Designing a minibinder for 5-carboxymethyl-2-hydroxymuconate Delta-isomerase

The target, 5-carboxymethyl-2-hydroxymuconate Delta-isomerase from Pseudomonadota, is modelled with this sequence: MPHFIVEYSANIEKELDLPAFLPKIRDKAVETGVFPLGGVRVRAARRDHYVVADGAPENAFVHVTARLREGRPFEVRKEAGNAIFEVICDHLQPIFDSRPLGISFEMQEIDMDFNFKKNNLHRIMREKYPEKNL

The starting design is a helical minibinder of 93 residues: GLSPADRRELARLERQAQALEREDRRLIRAAGRRASSLSPAELAYVERQAASEARQVQEIEAKYGPNNPGADNILDMLIENSYALDNIVRYAR

Co-folded model of the target and the binder:
Amino acid sequence: MPHFIVEYSANIEKELDLPAFLPKIRDKAVETGVFPLGGVRVRAARRDHYVVADGAPENAFVHVTARLREGRPFEVRKEAGNAIFEVICDHLQPIFDSRPLGISFEMQEIDMDFNFKKNNLHRIMREKYPEKNL
Amino acid sequence: GLSPADRRELARLERQAQALEREDRRLIRAAGRRASSLSPAELAYVERQAASEARQVQEIEAKYGPNNPGADNILDMLIENSYALDNIVRYAR
Repeated sequence: MPHFIVEYSANIEKELDLPAFLPKIRDKAVETGVFPLGGVRVRAARRDHYVVADGAPENAFVHVTARLREGRPFEVRKEAGNAIFEVICDHLQPIFDSRPLGISFEMQEIDMDFNFKKNNLHRIMREKYPEKNL
Repeated sequence: GLSPADRRELARLERQAQALEREDRRLIRAAGRRASSLSPAELAYVERQAASEARQVQEIEAKYGPNNPGADNILDMLIENSYALDNIVRYAR
């Protein structure tokens, strides 16, 4: 685990380039050394019903939520969070330059006592990429 | 699939991994909000525990290799726990 959930206003879907965006989030999350590849899941949800600021139709948002297992220290979460947010902002920069856009990112911990999992991706990733420390 | 003997051994290893997960949870919560709150002795213990769990992953992989999905739960627990413990040590120093 973690889960990265990208929510975005429908008015930027064609500019967003999700096939390029979502892997960048995954790759940075792994690059930080905080998260094993076999636990990383990234997805996006279009929001068709929204109001951003004064409601002008060009106003847009992207909000990313990371759901991660509790227990990483503040220093670890702050450093990883800053690195991941940098990638989010870098990808969105052309949209940010062309229209009103709010970008935000938050990290939320999942209680270890209520974190239920069944996952074969750790094994598969380690078999597939034995040269990486996954 | 797995032989009956391999299934029994993996079930035993899964119970051991569950016990390690409970101990790791205690250590992670004892580290508190800041990795720097741990004493040098506590950090050394966490570092040894992370290394031990990483070795167990390698041993399970060597014995059962690819095509053994019966090890999925054990590997999930050990890999996730070893990452969390290792991150505590790396950022406490």

The binder's first helix and the loop after it meet the target from Glu70 to Glu75 and around Met112 and Asp113. Its third helix runs from the target's Arg123, His122 and Lys117, past Arg69 and Pro36, to Val76, while its second helix reaches the target's Arg126. Every structure and outcome here comes from prediction, and none from a laboratory measurement. Each variant is built on the best design so far and compared with it.

1. Threonine in place of Pro66 and isoleucine in place of Ala84 are together favored by the calculation. Thr66, in a binder loop, touches the target's Glu127 as proline did. In the third helix, Ala84 only grazed the target's Arg72, whereas isoleucine rests against both Arg69 and Arg72. Arginine's hydrocarbon stem makes a good partner for a nonpolar side chain, which may explain the gain, though the substitutions are not separated. Both are carried forward.

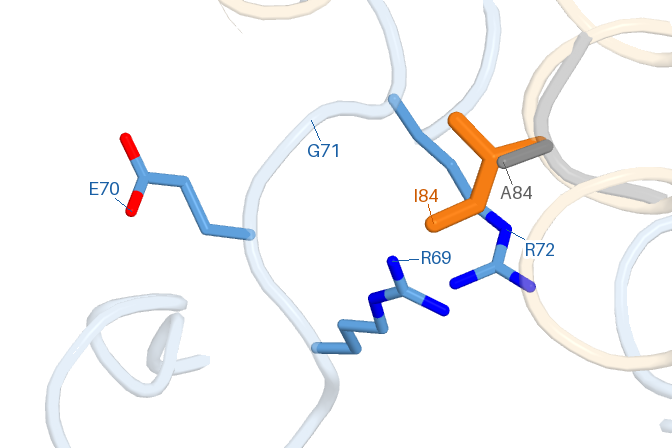
Isoleucine in place of Ala84 beside the target's Arg69 and Arg72, with the old side chain gray, the new one orange and target residues blue. Each close-up shows one of several predicted models, with close polar atoms joined by dashes; the text follows the consensus of the predictions, so the two can differ.

2. With leucine in place of Ile28, in the first helix, the variant is favored. The side chain moves from the target's Gly71 and Met112 to Pro73. The binder's Arg25 gains a salt bridge to the target's Glu70, while its Arg29 loses those to Asp111 and Asp113. Moving the branch point farther from the backbone probably seats the helix better against this target loop. Leu28 is kept.

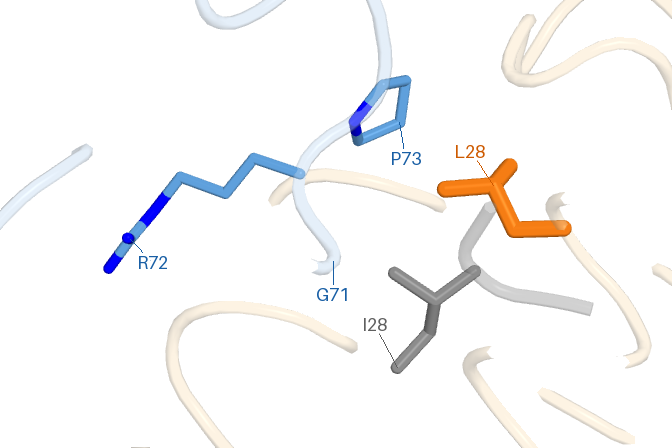
Leucine in place of Ile28 near the target's Gly71, Arg72 and Pro73, with the old binder laid onto the new pose.

3. The calculation strongly disfavors arginine in place of Ser36 combined with leucine in place of Asn87. Ser36, in the loop after the first helix, hydrogen-bonded to the target's Glu75, which arginine hardly reaches despite its opposite charge. Leu87, in the third helix, adds contact with the target's Arg72 but cannot make asparagine's hydrogen bond to the Gly33 backbone. Either substitution could be responsible.

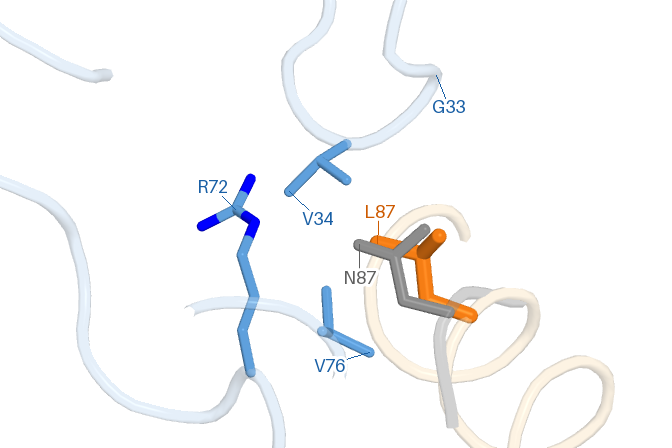
Leucine in place of Asn87 among the target's Gly33, Val34, Arg72 and Val76.

4. Asparagine in place of Asp76, in the third helix, is neither favored nor disfavored. The neutral amide gives up the salt bridge to the target's Lys117 and the hydrogen bond to His122, yet still lies against His122 and bonds to the Asn119 backbone. The charge here seems dispensable, but with nothing gained, Asp76 stays.

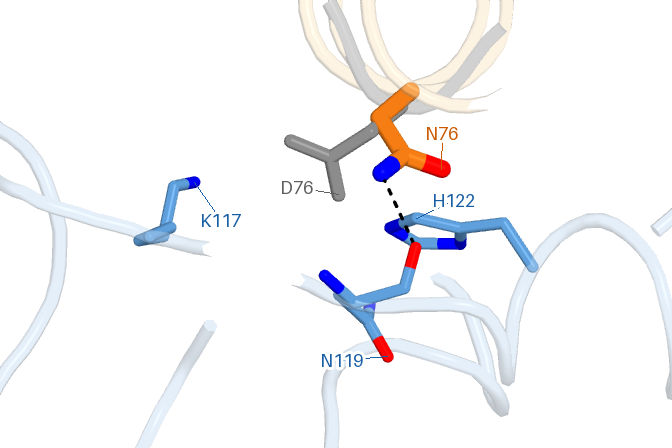
Asparagine in place of Asp76 with the target's Lys117, Asn119 and His122.

5. Asparagine in place of Ser36, paired with serine in place of Asp72, is disfavored. The loop position again loses its hydrogen bonds to the target's Glu75. In the third helix, Ser72 offers the target's Arg123 a hydrogen bond where aspartate made a salt bridge. Both changes thin the polar contacts, and their costs cannot be told apart.

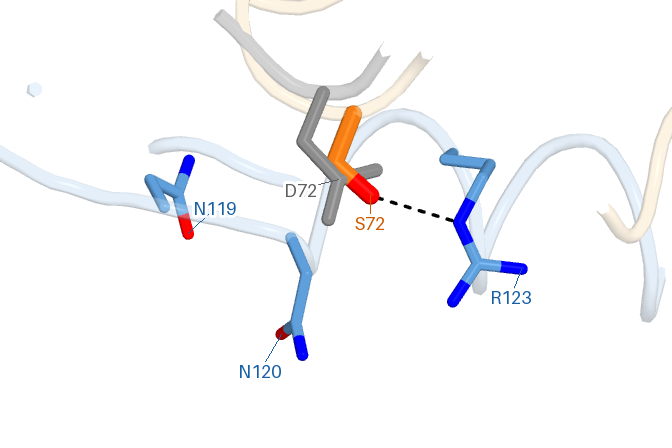
Serine in place of Asp72 near the target's Asn120 and Arg123.

6. Histidine in place of Arg29 and glutamine in place of Tyr91 leave the calculation about level. His29, in the first helix, loses the salt bridge to the target's Glu70. Gln91, late in the third helix, keeps the target's Glu75 and Val76 but lets go of Glu79. Neither lost interaction appears essential, and neither substitution is adopted.

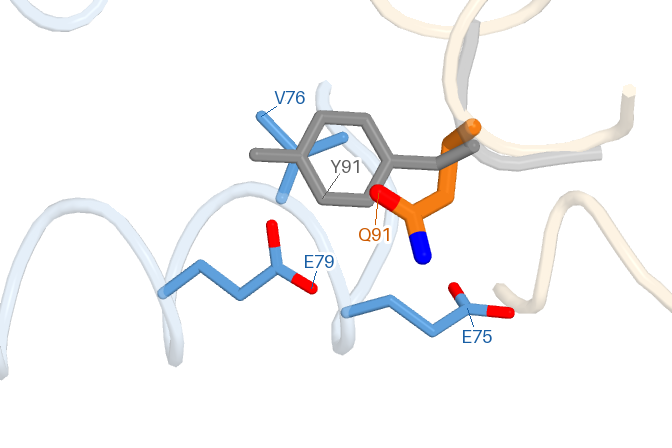
Glutamine in place of Tyr91 beside the target's Glu75, Val76 and Glu79.

7. Aspartate in place of Glu80 and aspartate in place of Ile84 make a variant that the calculation disfavors. The shorter Asp80, midway along the third helix, retains salt bridges to the target's Arg69 and Lys117 but loses the hydrogen bond to the Met1 backbone. Asp84 forms salt bridges with the target's Arg69 and Arg72. Charge pairs must pay for shedding water, so these may not make up for glutamate's reach and isoleucine's nonpolar surface.

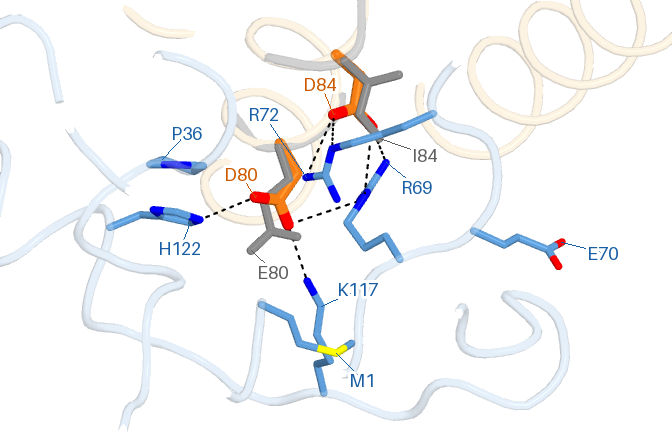
Aspartate in place of both Glu80 and Ile84, with the target's Met1, Arg69, Arg72, Lys117 and His122.

8. Tyrosine in place of Ile84 is disfavored. The new residue hydrogen-bonds to the backbone of the target's Gly71 and still touches Arg72, but leaves Arg69. Elsewhere the binder's Arg29 loses its salt bridge to the target's Glu70. A compact aliphatic group seems to fit between the arginines better than a large ring.

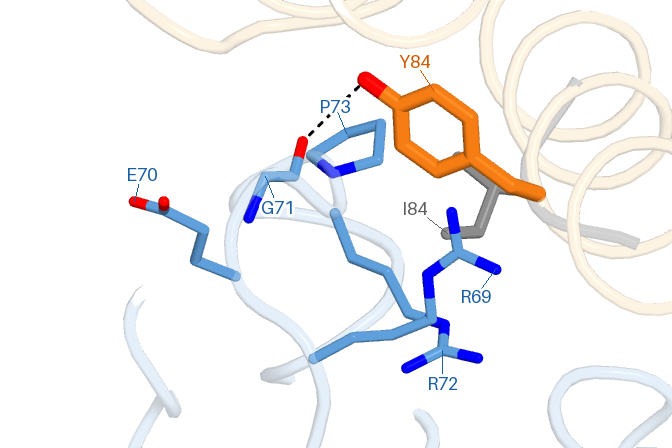
Tyrosine in place of Ile84 along the target's loop from Arg69 to Pro73.

9. Glutamine in place of Glu80 is heavily disfavored by the calculation. It still bonds to the target's Met1 backbone, but the salt bridges to Arg69 and Lys117 disappear, along with the His122 contacts. Because the two side chains are nearly the same size, the result points to negative charge as what this basic patch needs.

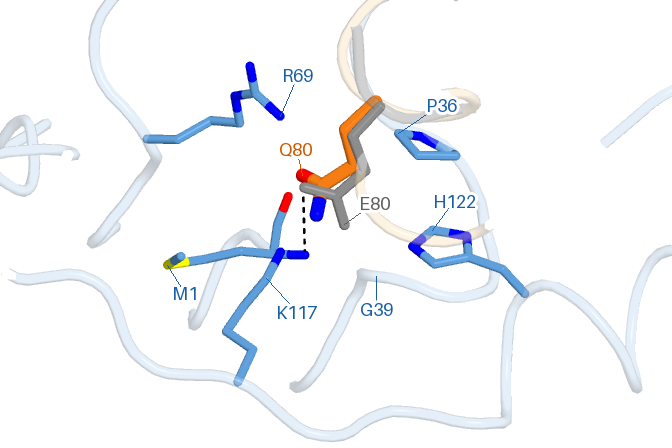
Glutamine in place of Glu80 among the target's Met1, Pro36, Arg69, Lys117 and His122.

10. The calculation sharply disfavors the combination of aspartate in place of Glu21, tyrosine in place of Arg25 and leucine in place of Ile88. In the first helix, Asp21 falls short of the target's Arg69, and Tyr25 keeps Met112 but forfeits the salt bridges to Glu70 and Asp113. In the third, Leu88 only skims the target's Pro73, which the binder's Leu28 also leaves. The losses are too widespread to assign to one substitution.

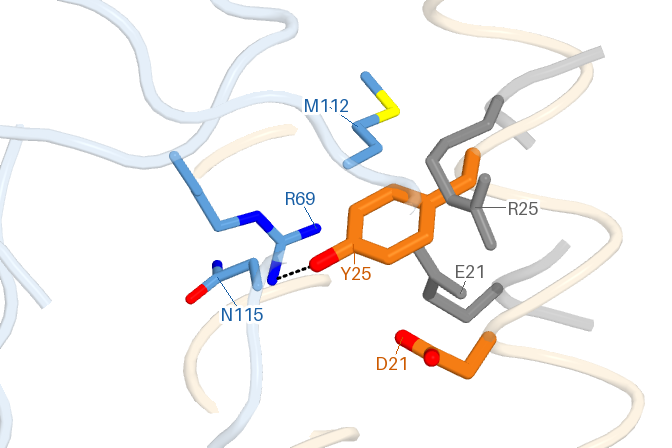
Tyrosine in place of Arg25 and aspartate in place of Glu21 near the target's Arg69 and Met112, with the old binder laid onto the new pose.

11. Histidine in place of Arg90 makes no appreciable difference to the calculation. Near the end of the third helix, arginine only brushed the target's Thr32, Gly33 and Val34, and histidine makes no lasting contact. There was apparently little to lose, and Arg90 remains.

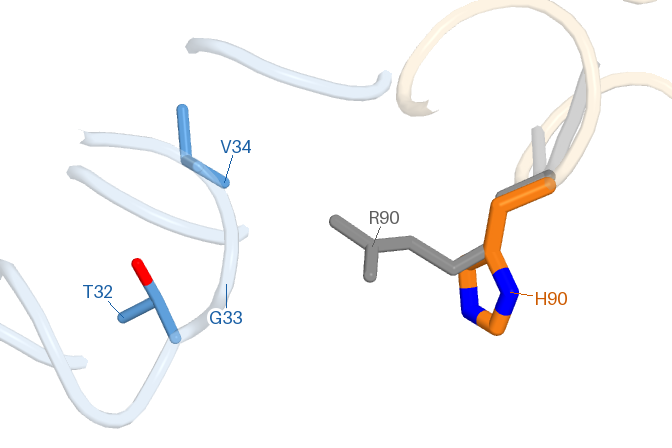
Histidine in place of Arg90 near the target's Thr32, Gly33 and Val34.

12. With asparagine in place of Arg34 and leucine in place of Asn87, the design is strongly disfavored. The binder's loop loses the contact between Arg34 and the target's Phe74, and its Arg33 loses a salt bridge to the target's Glu109. Leu87 again trades the bond to the target's Gly33 for contact with Arg72. Leucine here is now suspect, although it has never been tested alone.

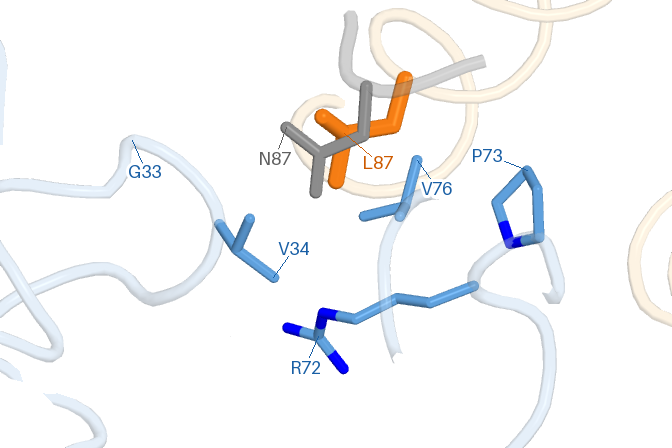
Leucine in place of Asn87 with the target's Gly33, Val34, Arg72, Pro73 and Val76.

13. Phenylalanine in place of Gly32, arginine in place of Thr66 and aspartate in place of Glu80 are disfavored by a wide margin. Phe32, in the loop after the first helix, finds almost no contact for its bulk. Arg66 reaches the target's Glu127 and Pro130 and bonds to the Arg126 backbone, but brings its charge close to that arginine's. Asp80 keeps the target's Lys117 and His122 while losing Met1 and Arg69. Each could contribute.

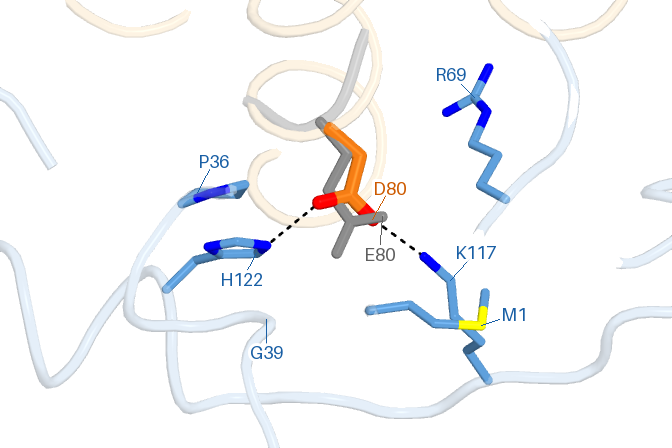
Aspartate in place of Glu80 near the target's Met1, Arg69, Lys117 and His122.

14. Lysine in place of Arg25 is disfavored by the calculation, even though it preserves the charge. It holds the target's Glu70 and Met112 but loses Gly71 and the salt bridge to Asp113. Arginine's broad guanidinium group probably spans this acidic patch better than lysine's single amino group.

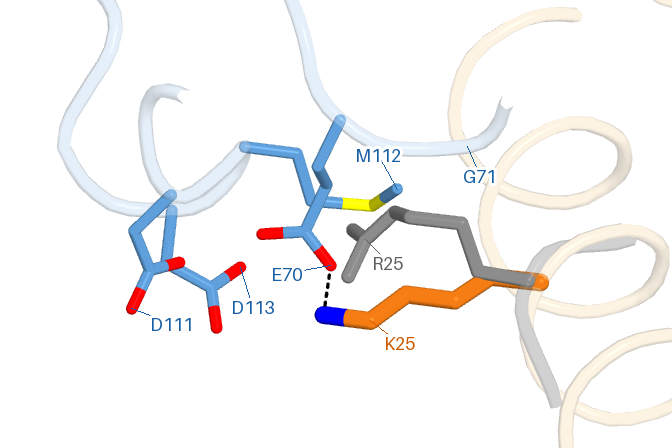
Lysine in place of Arg25 beside the target's Glu70, Met112 and Asp113.

15. Serine in place of Asn67, glutamate in place of Met77 and serine in place of Asn87 yield a variant that the calculation favors. Ser67, in a binder loop, eases away from the target's Glu127. In the third helix, Glu77 forms a salt bridge with the target's Arg69, which methionine scarcely met. Ser87 keeps the target's Val76 but drops Val34 and the Gly33 hydrogen bond, so losing that bond is unlikely by itself to explain the Leu87 results. The new salt bridge is a plausible but unisolated source of the gain. All three substitutions are carried forward.

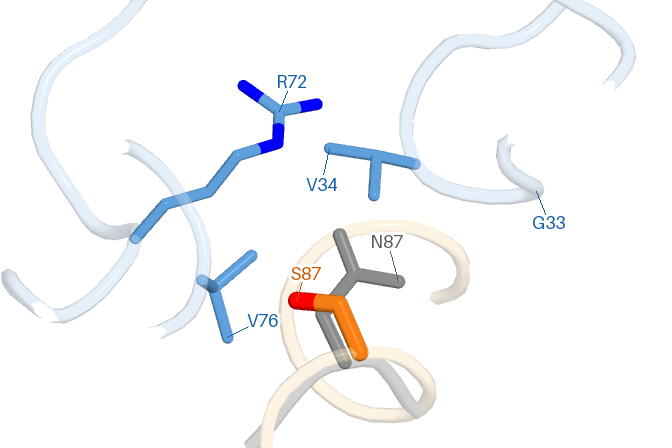
Serine in place of Asn87 with the target's Gly33, Val34 and Val76.

16. Lysine in place of Arg25, tyrosine in place of Asn68 and glycine in place of Ser87 are strongly disfavored as a set. Lys25 now pairs with the target's Asp113 and abandons Glu70. Tyr68, in a binder loop, stays at the fringe of the target's Arg123. Gly87 nearly loses the target's Val76 and may loosen its own helix. Lysine was already costly alone, but its share here is unknown.

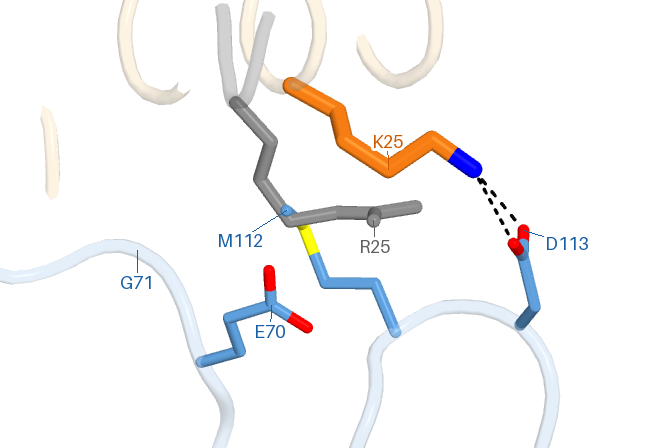
Lysine in place of Arg25 among the target's Glu70, Gly71, Met112 and Asp113.

17. The calculation heavily disfavors lysine in place of Glu80. The hydrogen bonds to the target's Met1 and His122 vanish, and a positive charge now sits near Arg69 and Lys117. The likely repulsion agrees with the glutamine result: this position appears to need an acid.

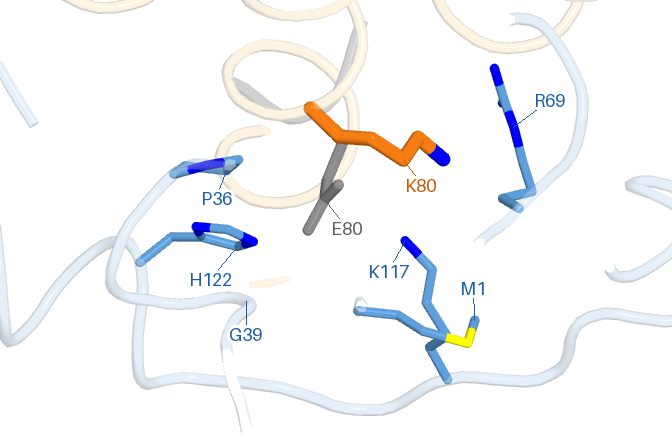
Lysine in place of Glu80 near the target's Met1, Arg69, Lys117 and His122.

The best design overall is variant 15, which carries Leu28, Thr66, Ser67, Glu77, Ile84 and Ser87. The calculation favors it greatly over the start and predicts its interface with confidence.

Its sequence is: GLSPADRRELARLERQAQALEREDRRLLRAAGRRASSLSPAELAYVERQAASEARQVQEIEAKYGTSNPGADNILDELIENSYILDSIVRYAR

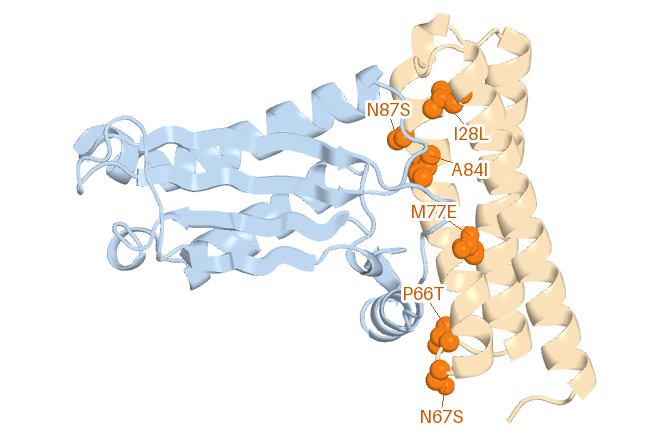
The whole final complex, with the target pale blue, the binder pale orange and the side chains that differ from the start as orange spheres.

Against this target, the predictions favor acidic side chains facing the basic patch of Arg69, Lys117 and His122. Glutamate at binder position 80 has the clearest support, and glutamate at 77 may add to it. On the first helix they favor arginine at 25, facing the target's Glu70 and Met112, and leucine at 28, against Gly71 to Pro73. Position 84 is best served by isoleucine, lying along the target's Arg69 and Arg72.

Evidence from combined substitutions, which is less certain, supports a small polar residue at binder position 87 beside the target's Val76, serine at 36 for the target's Glu75, and aspartate at 72 for its Arg123. Binder positions 29, 76, 90 and 91 tolerate the replacements tried.

The predictions argue against a neutral or positive residue at binder position 80, lysine at 25 and tyrosine at 84. They also cast doubt on aspartate at 80 or 84 and on leucine or glycine at 87. An added salt bridge or hydrogen bond is not enough to improve predicted binding; the side chain's length and shape must also suit the site.